Student: The target is an acyl carrier protein from Metakinetoplastina: MLRVAPRAAVVLAASHRCYADHSESATRSGQYLLNKDDVLTRVLEVVKNFEKVDAAKVTPESHFINDLGLDSLDVVEVVMALEQEFILDIPDHDAEKIQSIQDAVEYIAQNPMSK

The starting minibinder, 70 residues long, is: GLLAEVEELIEIFKDLPELRADLEEVREMIEAGIPMGSIAWRAARTMVKYGEAEPNADRLRRFINRLLNQ

Modelled complex:
């Protein structure tokens, strides 16, 4: 109960309430959306810090399985780490389509809930 | 089948409430006819959150990897 519960961000269902559509939308009209270059930098850092990943092989186009040698469950771990980094809840059907650094960056940068 | 496997996993992990609750959601998704890819990802998230080796964690991991490779 006391320390940083690892799934507190995951149970942010209450905090994922996307504001009243008027105010929230206005705040998100480009100003709240993350800069794509910043997203890429943060995604690269998360992936490079994965123990199984050779940081020297990580590029903006790296495929998690084909290029970085991760297995399917490793990819799930990476995506969940990205969710924690950006305080984001990625629906399962979207998450299964994220297979590369580029896929992750595009999804996160376009998602107005990313932080 | 698949429902029977999930129900077995739920019983095996009944003493881990977070894992059990997530597996029950997986069962509900199967009953609702959700596409298998989404079910596999939800189940895999459960394994990652759980994170630790238990005596039967390998069964869960193998089940999930099988689903993810479908």
């Amino acid at each position: 109960m006391l320390r940083v519960a690892p799934r507190a961000a995951v149970v942010l269902a209450a905090s994922h309430r996307c504001y009243a559509d008027h105010s929230e939308s206005a705040t998100r009209s480009g100003q709240y959306l993350l800069n794509k270059d910043d997203v890429l930098t943060r995604v690269l850092e998360v992936v490079k810090n994965f123990e199984k990943v050779d940081a020297a092989k990580v590029t903006p186009e790296s495929h998690f399985i084909n290029d970085l040698g991760l297995d399917s469950l490793d990819v799930v771990e990476v995506v969940m780490a990205l969710e924690q980094e950006f305080i984001l809840d990625i629906p399962d059907h979207d998450a299964e389509k994220i297979q590369s650094i580029q896929d992750a960056v595009e999804y996160i940068a376009q998602n107005p809930m990313s932080k | 089948g698949l429902l029977a496997e999930v129900e077995e996993l739920i019983e095996i992990f009944k003493d881990l409430p977070e894992l059990r609750a997530d597996l029950e959601e997986v069962r509900e998704m199967i009953e609702a006819g959700i596409p298998m890819g989404s079910i596999a990802w939800r189940a895999a998230r459960t394994m990652v959150k759980y994170g630790e080796a238990e005596p039967n964690a390998d069964r869960l991991r193998r089940f999930i990897n099988r689903l993810l490779n479908q």

Where do they meet?

Tutor: Every structure and binding effect here is predicted; none is measured. Binder helices 3 and 4 cover a mostly helical site, where the target's hydrophobic L73, V75, V76, V79 and M80 lie among acidic D71, D74, E77, E83, D92 and E96.

Student: Round 1 makes E28R+V48I+A53E+E54K in the binder. Of these, only V48, on helix 3, touches the target, at E77 and M80. Do we lose affinity?

Tutor: No, we are predicted to gain it, and this becomes the parent sequence. I48 also reaches target L73 and V76, while the other three make no steady contact. Fuller hydrophobic packing is a plausible reason, though no substitution is isolated.

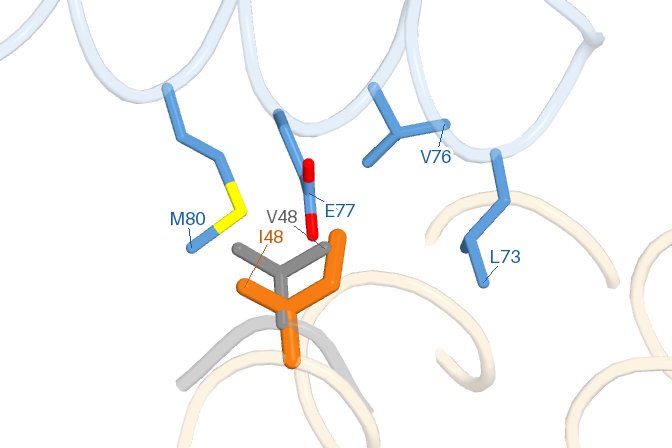
V48I beside target L73, V76, E77 and M80, with the old side chain gray, the new one orange and target residues blue. Each close-up shows one of several predicted models, with close polar atoms joined by dashes; the discussion ignores those that don't recur across predictions.

Student: Round 2 is L16V+N69D. In this parent, neither loop residue L16 nor N69 on helix 4 holds a steady contact. Which binds more tightly, variant or parent?

Tutor: The variant, by a large predicted margin, so both substitutions carry forward. D69 hydrogen-bonds to target S72, and binder N65 to target D71, although binder R42 loses target D92. V16 stays out of contact. Firmer anchoring of helix 4 may explain the gain, but the pair shares the credit.

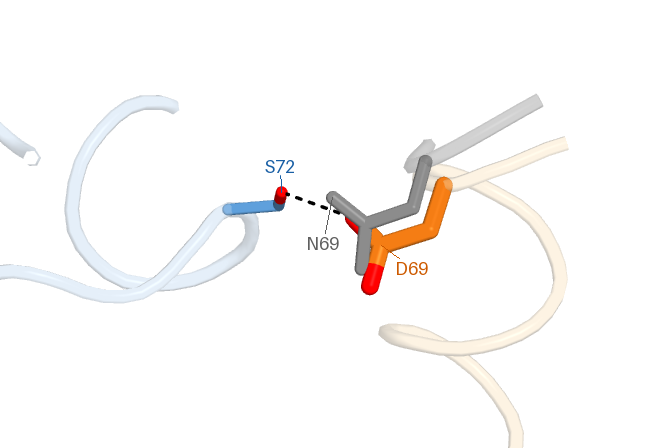
N69D beside target S72.

Student: R61, on helix 4, forms salt bridges with target D71, D74 and E77, rests against L73 and sits near the like-charged K52. Does R61H leave binding intact?

Tutor: No, predicted binding is badly impaired. H61 keeps only L73. Shorter and mostly uncharged, histidine probably cannot serve that acidic cluster.

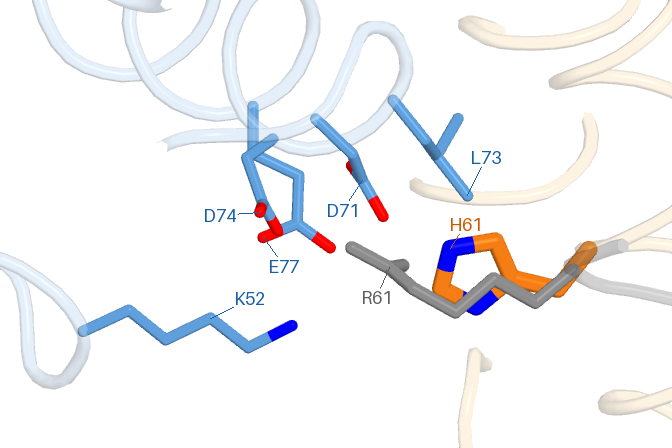
R61H with target K52, D71, L73, D74 and E77.

Student: Next is R61F+N65D. R61 has those salt bridges, and its helix neighbor N65 hydrogen-bonds to target D71 and the L73 backbone. Which way does affinity shift?

Tutor: Downward; it likely drops steeply. F61 retains only L73, and D65 has no steady partner. Removing a positive charge and adding a negative one presumably both suit this acidic patch poorly.

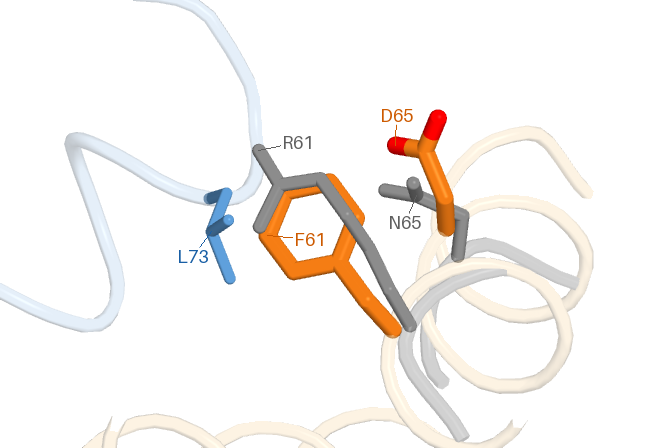
R61F+N65D near target L73, with the old binder laid onto the new pose.

Student: Round 5 is W41L+I48V+N65E+D69N. W41, on helix 3, lies across target V76, V79, D92, A95 and E96; I48 covers the hydrophobic patch, and N65 and D69 supply hydrogen bonds. Would the complex be more or less stable?

Tutor: Much less stable, in the prediction. L41 loses both valines, V48 loses L73 and V76, and E65 and N69 hold nothing steadily. Any of these losses could contribute.

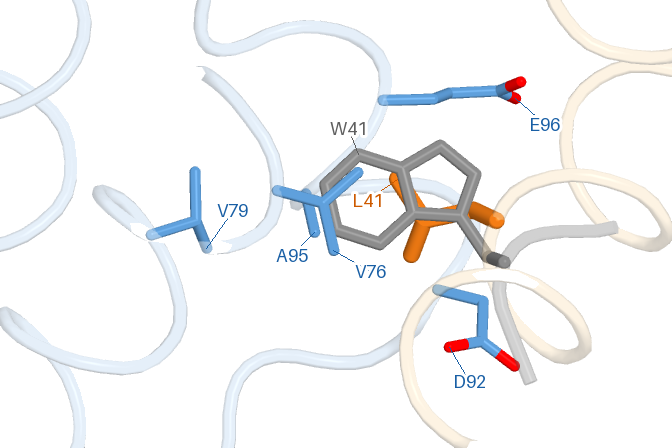
W41L with target V76, V79, D92, A95 and E96.

Student: R45, on helix 3, touches target M80, forms salt bridges with E83 and D92, and hydrogen-bonds to the I90 backbone. Loop residue E52 sits near the target's like-charged E77. With R45M+E52L, do we lose affinity?

Tutor: No, predicted affinity is about the same, and the parent stays. M45 keeps only M80, and L52 grazes E77. Either the arginine's polar contacts are worth little, or relieving repulsion at 52 offsets their loss.

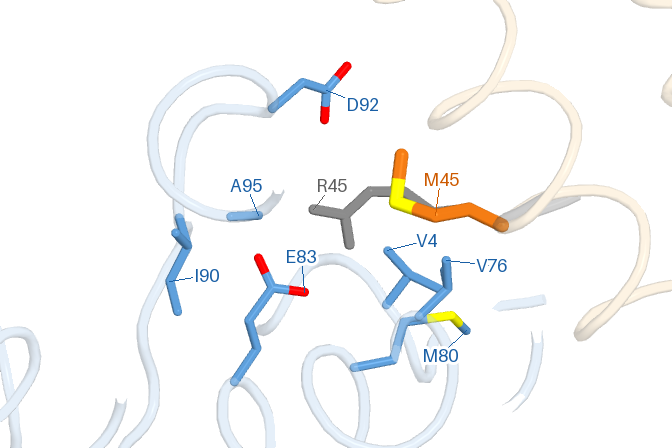
R45M with target residues including M80, E83, I90 and D92.

Student: Round 7 is S38T+A44Y+R45N+N65D. On helix 3, S38 grazes target D92, A44 sits against V76, and R45 reaches M80, E83, I90 and D92; N65 holds D71 and L73. Which binds more tightly?

Tutor: The parent, by far, in the prediction. The variant has no reliable placement, so its contacts cannot be read. Tyrosine may crowd V76, but that is a guess among four changes.

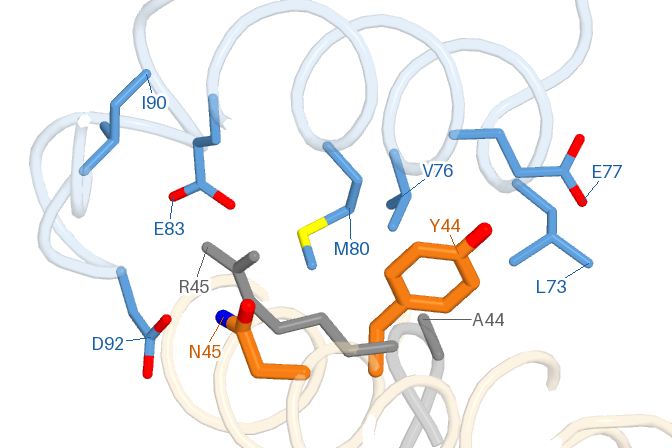
R45N and A44Y with target residues including V76, M80, E83 and D92.

Student: Does N65L alone, replacing the amide that bonds to target D71 and the L73 backbone, leave binding intact?

Tutor: No, modelled binding is weaker. Leucine touches both residues but cannot hydrogen-bond through its side chain, which suggests that filling the space is not enough.

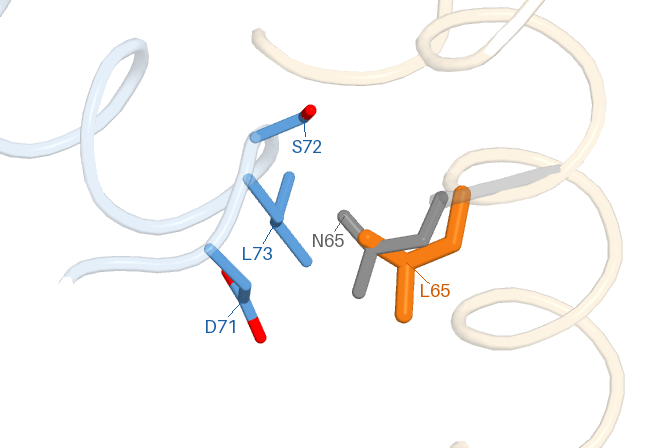
N65L with target D71, S72 and L73.

Student: Round 9 is R42Q+R45Y+E52Q+D69S. R42, on helix 3, brushes target D92, R45 bridges to E83 and D92, E52 lies near E77, and D69 bonds to S72. Which way does affinity go?

Tutor: Sharply downward, as predicted affinity goes. Q42 has no steady contact, Y45 keeps only M80, and Q52 and S69 merely skim E77 and S72. Since round 6 tolerates losing R45's bridges, the lost S72 bond or tyrosine's bulk may matter more.

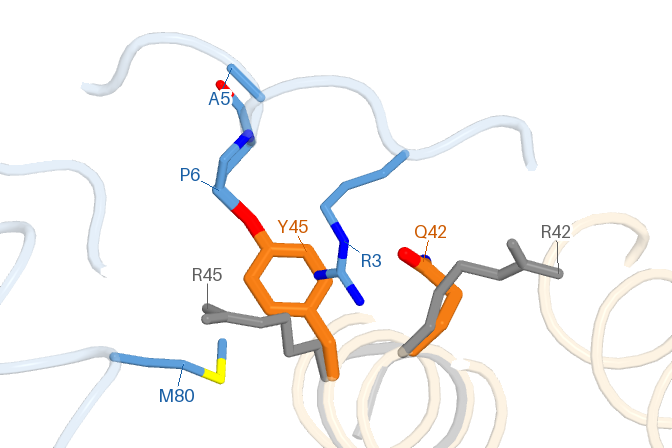
R45Y and R42Q with target R3, A5, P6 and M80, the old binder laid onto the new pose.

Student: L68, on helix 4, nestles against target S72 and L73. Would L68I make the complex more or less stable?

Tutor: Far less stable, the model says. I68 keeps only S72. Binder I48 also loses L73, and R61 and N65 lose their bonds to D71. Branching closer to the backbone probably fits poorly and unsettles neighboring contacts.

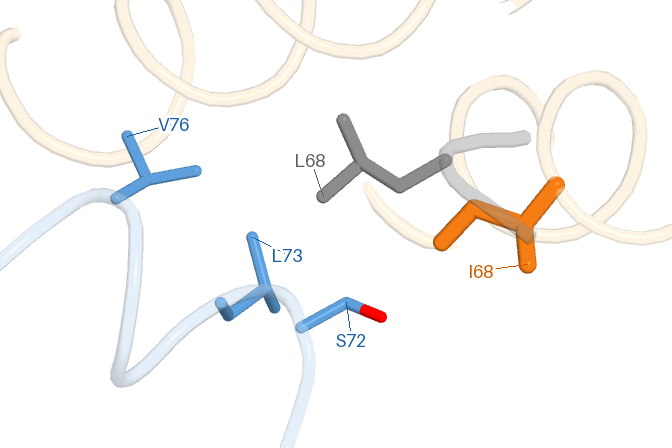
L68I with target S72, L73 and V76.

Student: Round 11 is W41L+T46V+R66K+L68A. W41 spans the target from V76 to E96, L68 meets S72 and L73, and T46 and R66 have no steady contacts. Do we lose affinity?

Tutor: Yes, predicted affinity falls heavily. L41 again misses the valines, A68 hardly reaches S72, and binder R61 loses D71 and D74. V46 and K66 remain uninvolved. Shrinking two hydrophobic anchors is the likely cause.

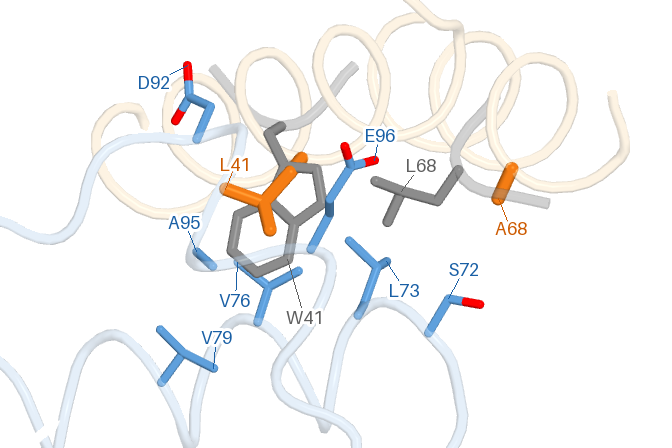
W41L and L68A with target S72, L73, V76, V79, D92, A95 and E96.

Student: Round 12 is A44G, removing the methyl group that meets target V76. Which binds more tightly?

Tutor: The variant is predicted to, and it becomes the parent sequence. G44 only skims L73 and V76, while binder W41 gains V75. Glycine usually costs helix stability, but here it may let the helix settle closer.

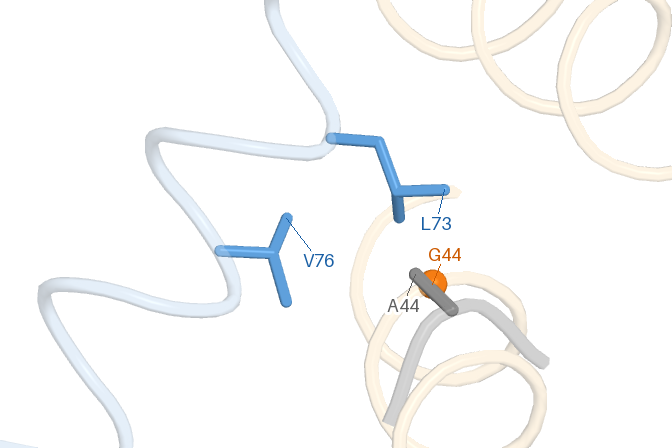
A44G with target L73 and V76.

Student: M47, on helix 3, only brushes target L73. Does M47F leave binding intact?

Tutor: Yes, essentially untouched in the prediction, so the parent stays. F47 and binder I64 now press on L73, while I48 loses it. One contact seems to replace another.

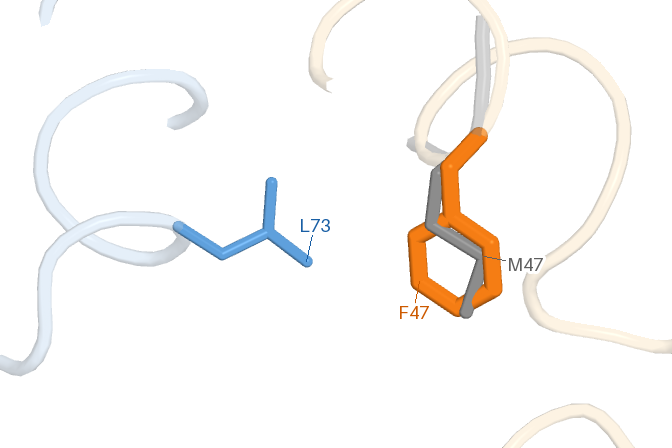
M47F beside target L73.

Student: M36 lies in a loop, with no steady target contact. Which way does M36P shift affinity?

Tutor: Downward; a large drop is expected. P36 makes no steady contact either, yet binder I48 loses V76, K49 loses M80, and N65 loses its bond to D71. Local contacts do not explain this; proline may distort the approach to helix 3.

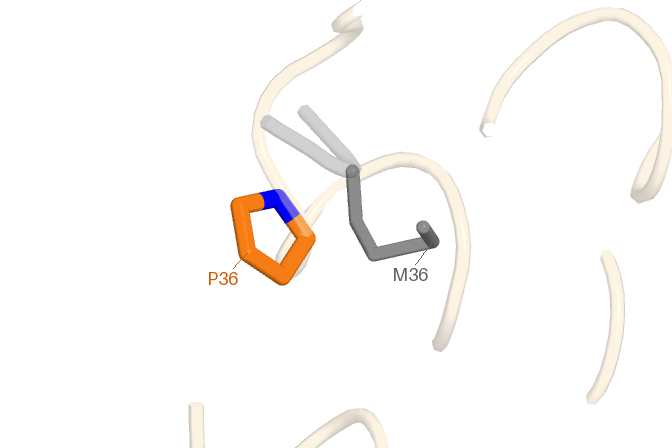
M36P, with no target residue close enough to draw.

Student: Round 15 is S38R+W41L+G44V+D69N. S38 grazes target D92, H93 and E96, W41 spans V75 to E96, G44 skims L73 and V76, and D69 bonds to S72. Is the complex more or less stable?

Tutor: Much less stable by prediction, with no trustworthy pose. Valine may crowd position 44 while leucine underfills 41, but the four effects cannot be separated.

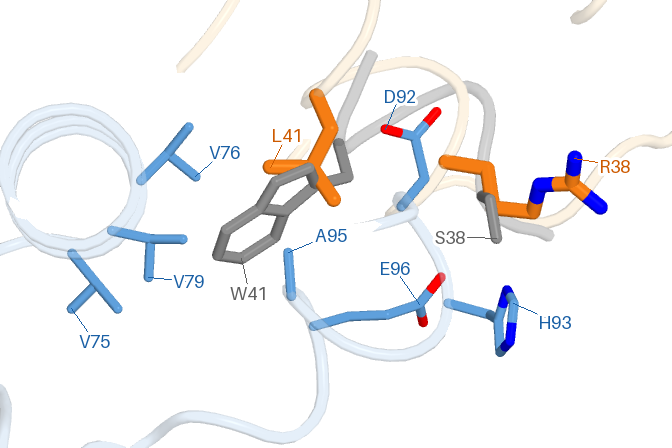
W41L and S38R with target V75, V76, V79, D92, H93, A95 and E96.

Student: Round 16 is W41Y+M47I+R61D+D69Q. W41 covers the target's valines, M47 brushes L73, R61 bridges to D71 and D74, and D69 bonds to S72. Do we lose affinity?

Tutor: Yes, predicted affinity falls greatly. Y41 hydrogen-bonds to the A95 backbone but loses V75, V79 and D92, and I47 meets L73. D61 loses the bridges and Q69 loses S72. Reversing a charge beside the acidic cluster probably contributes.

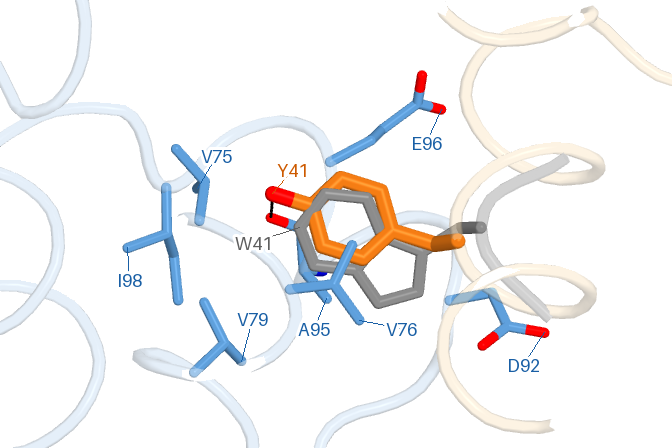
W41Y with target residues including V75, V76, V79, D92 and A95.

Student: Which design is best overall?

Tutor: The round 12 design, carrying L16V+E28R+A44G+V48I+A53E+E54K+N69D. It is predicted to bind far better than the start, with a confidently modelled interface. Its sequence is: GLLAEVEELIEIFKDVPELRADLEEVRRMIEAGIPMGSIAWRAGRTMIKYGEEKPNADRLRRFINRLLDQ

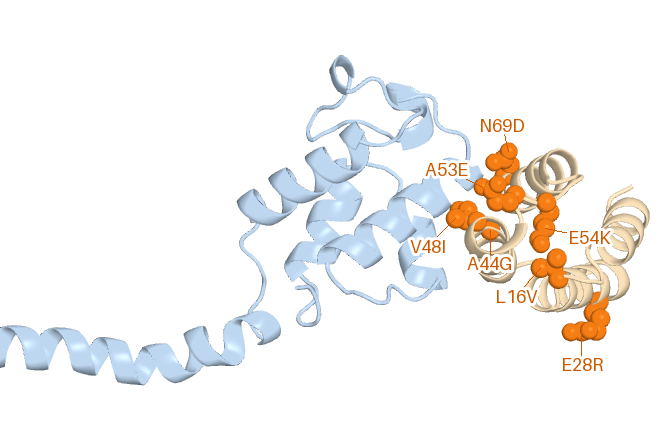
The final complex, target pale blue and binder pale orange, with side chains that differ from the start as orange spheres.

Student: What does this target want from a binder?

Tutor: The predictions favor hydrophobic packing bordered by specific polar contacts. On binder helix 3, that means a broad tryptophan at 41 over the target's valines, glycine at 44, and isoleucine at 48 across L73, V76 and M80. On helix 4, they favor arginine at 61 for D71 and D74, hydrogen-bonding asparagine at 65, leucine at 68, and aspartate at 69 for S72. The evidence for 41, 48 and 69 comes only from combined substitutions.

Position 47 tolerates phenylalanine, and 45 tolerates methionine alongside E52L. The predictions argue against losing the positive charge at 61, leucine at 65, isoleucine at 68 and proline at 36. Less certainly, they disfavor acids at 65, bulk at 44 and smaller residues at 41.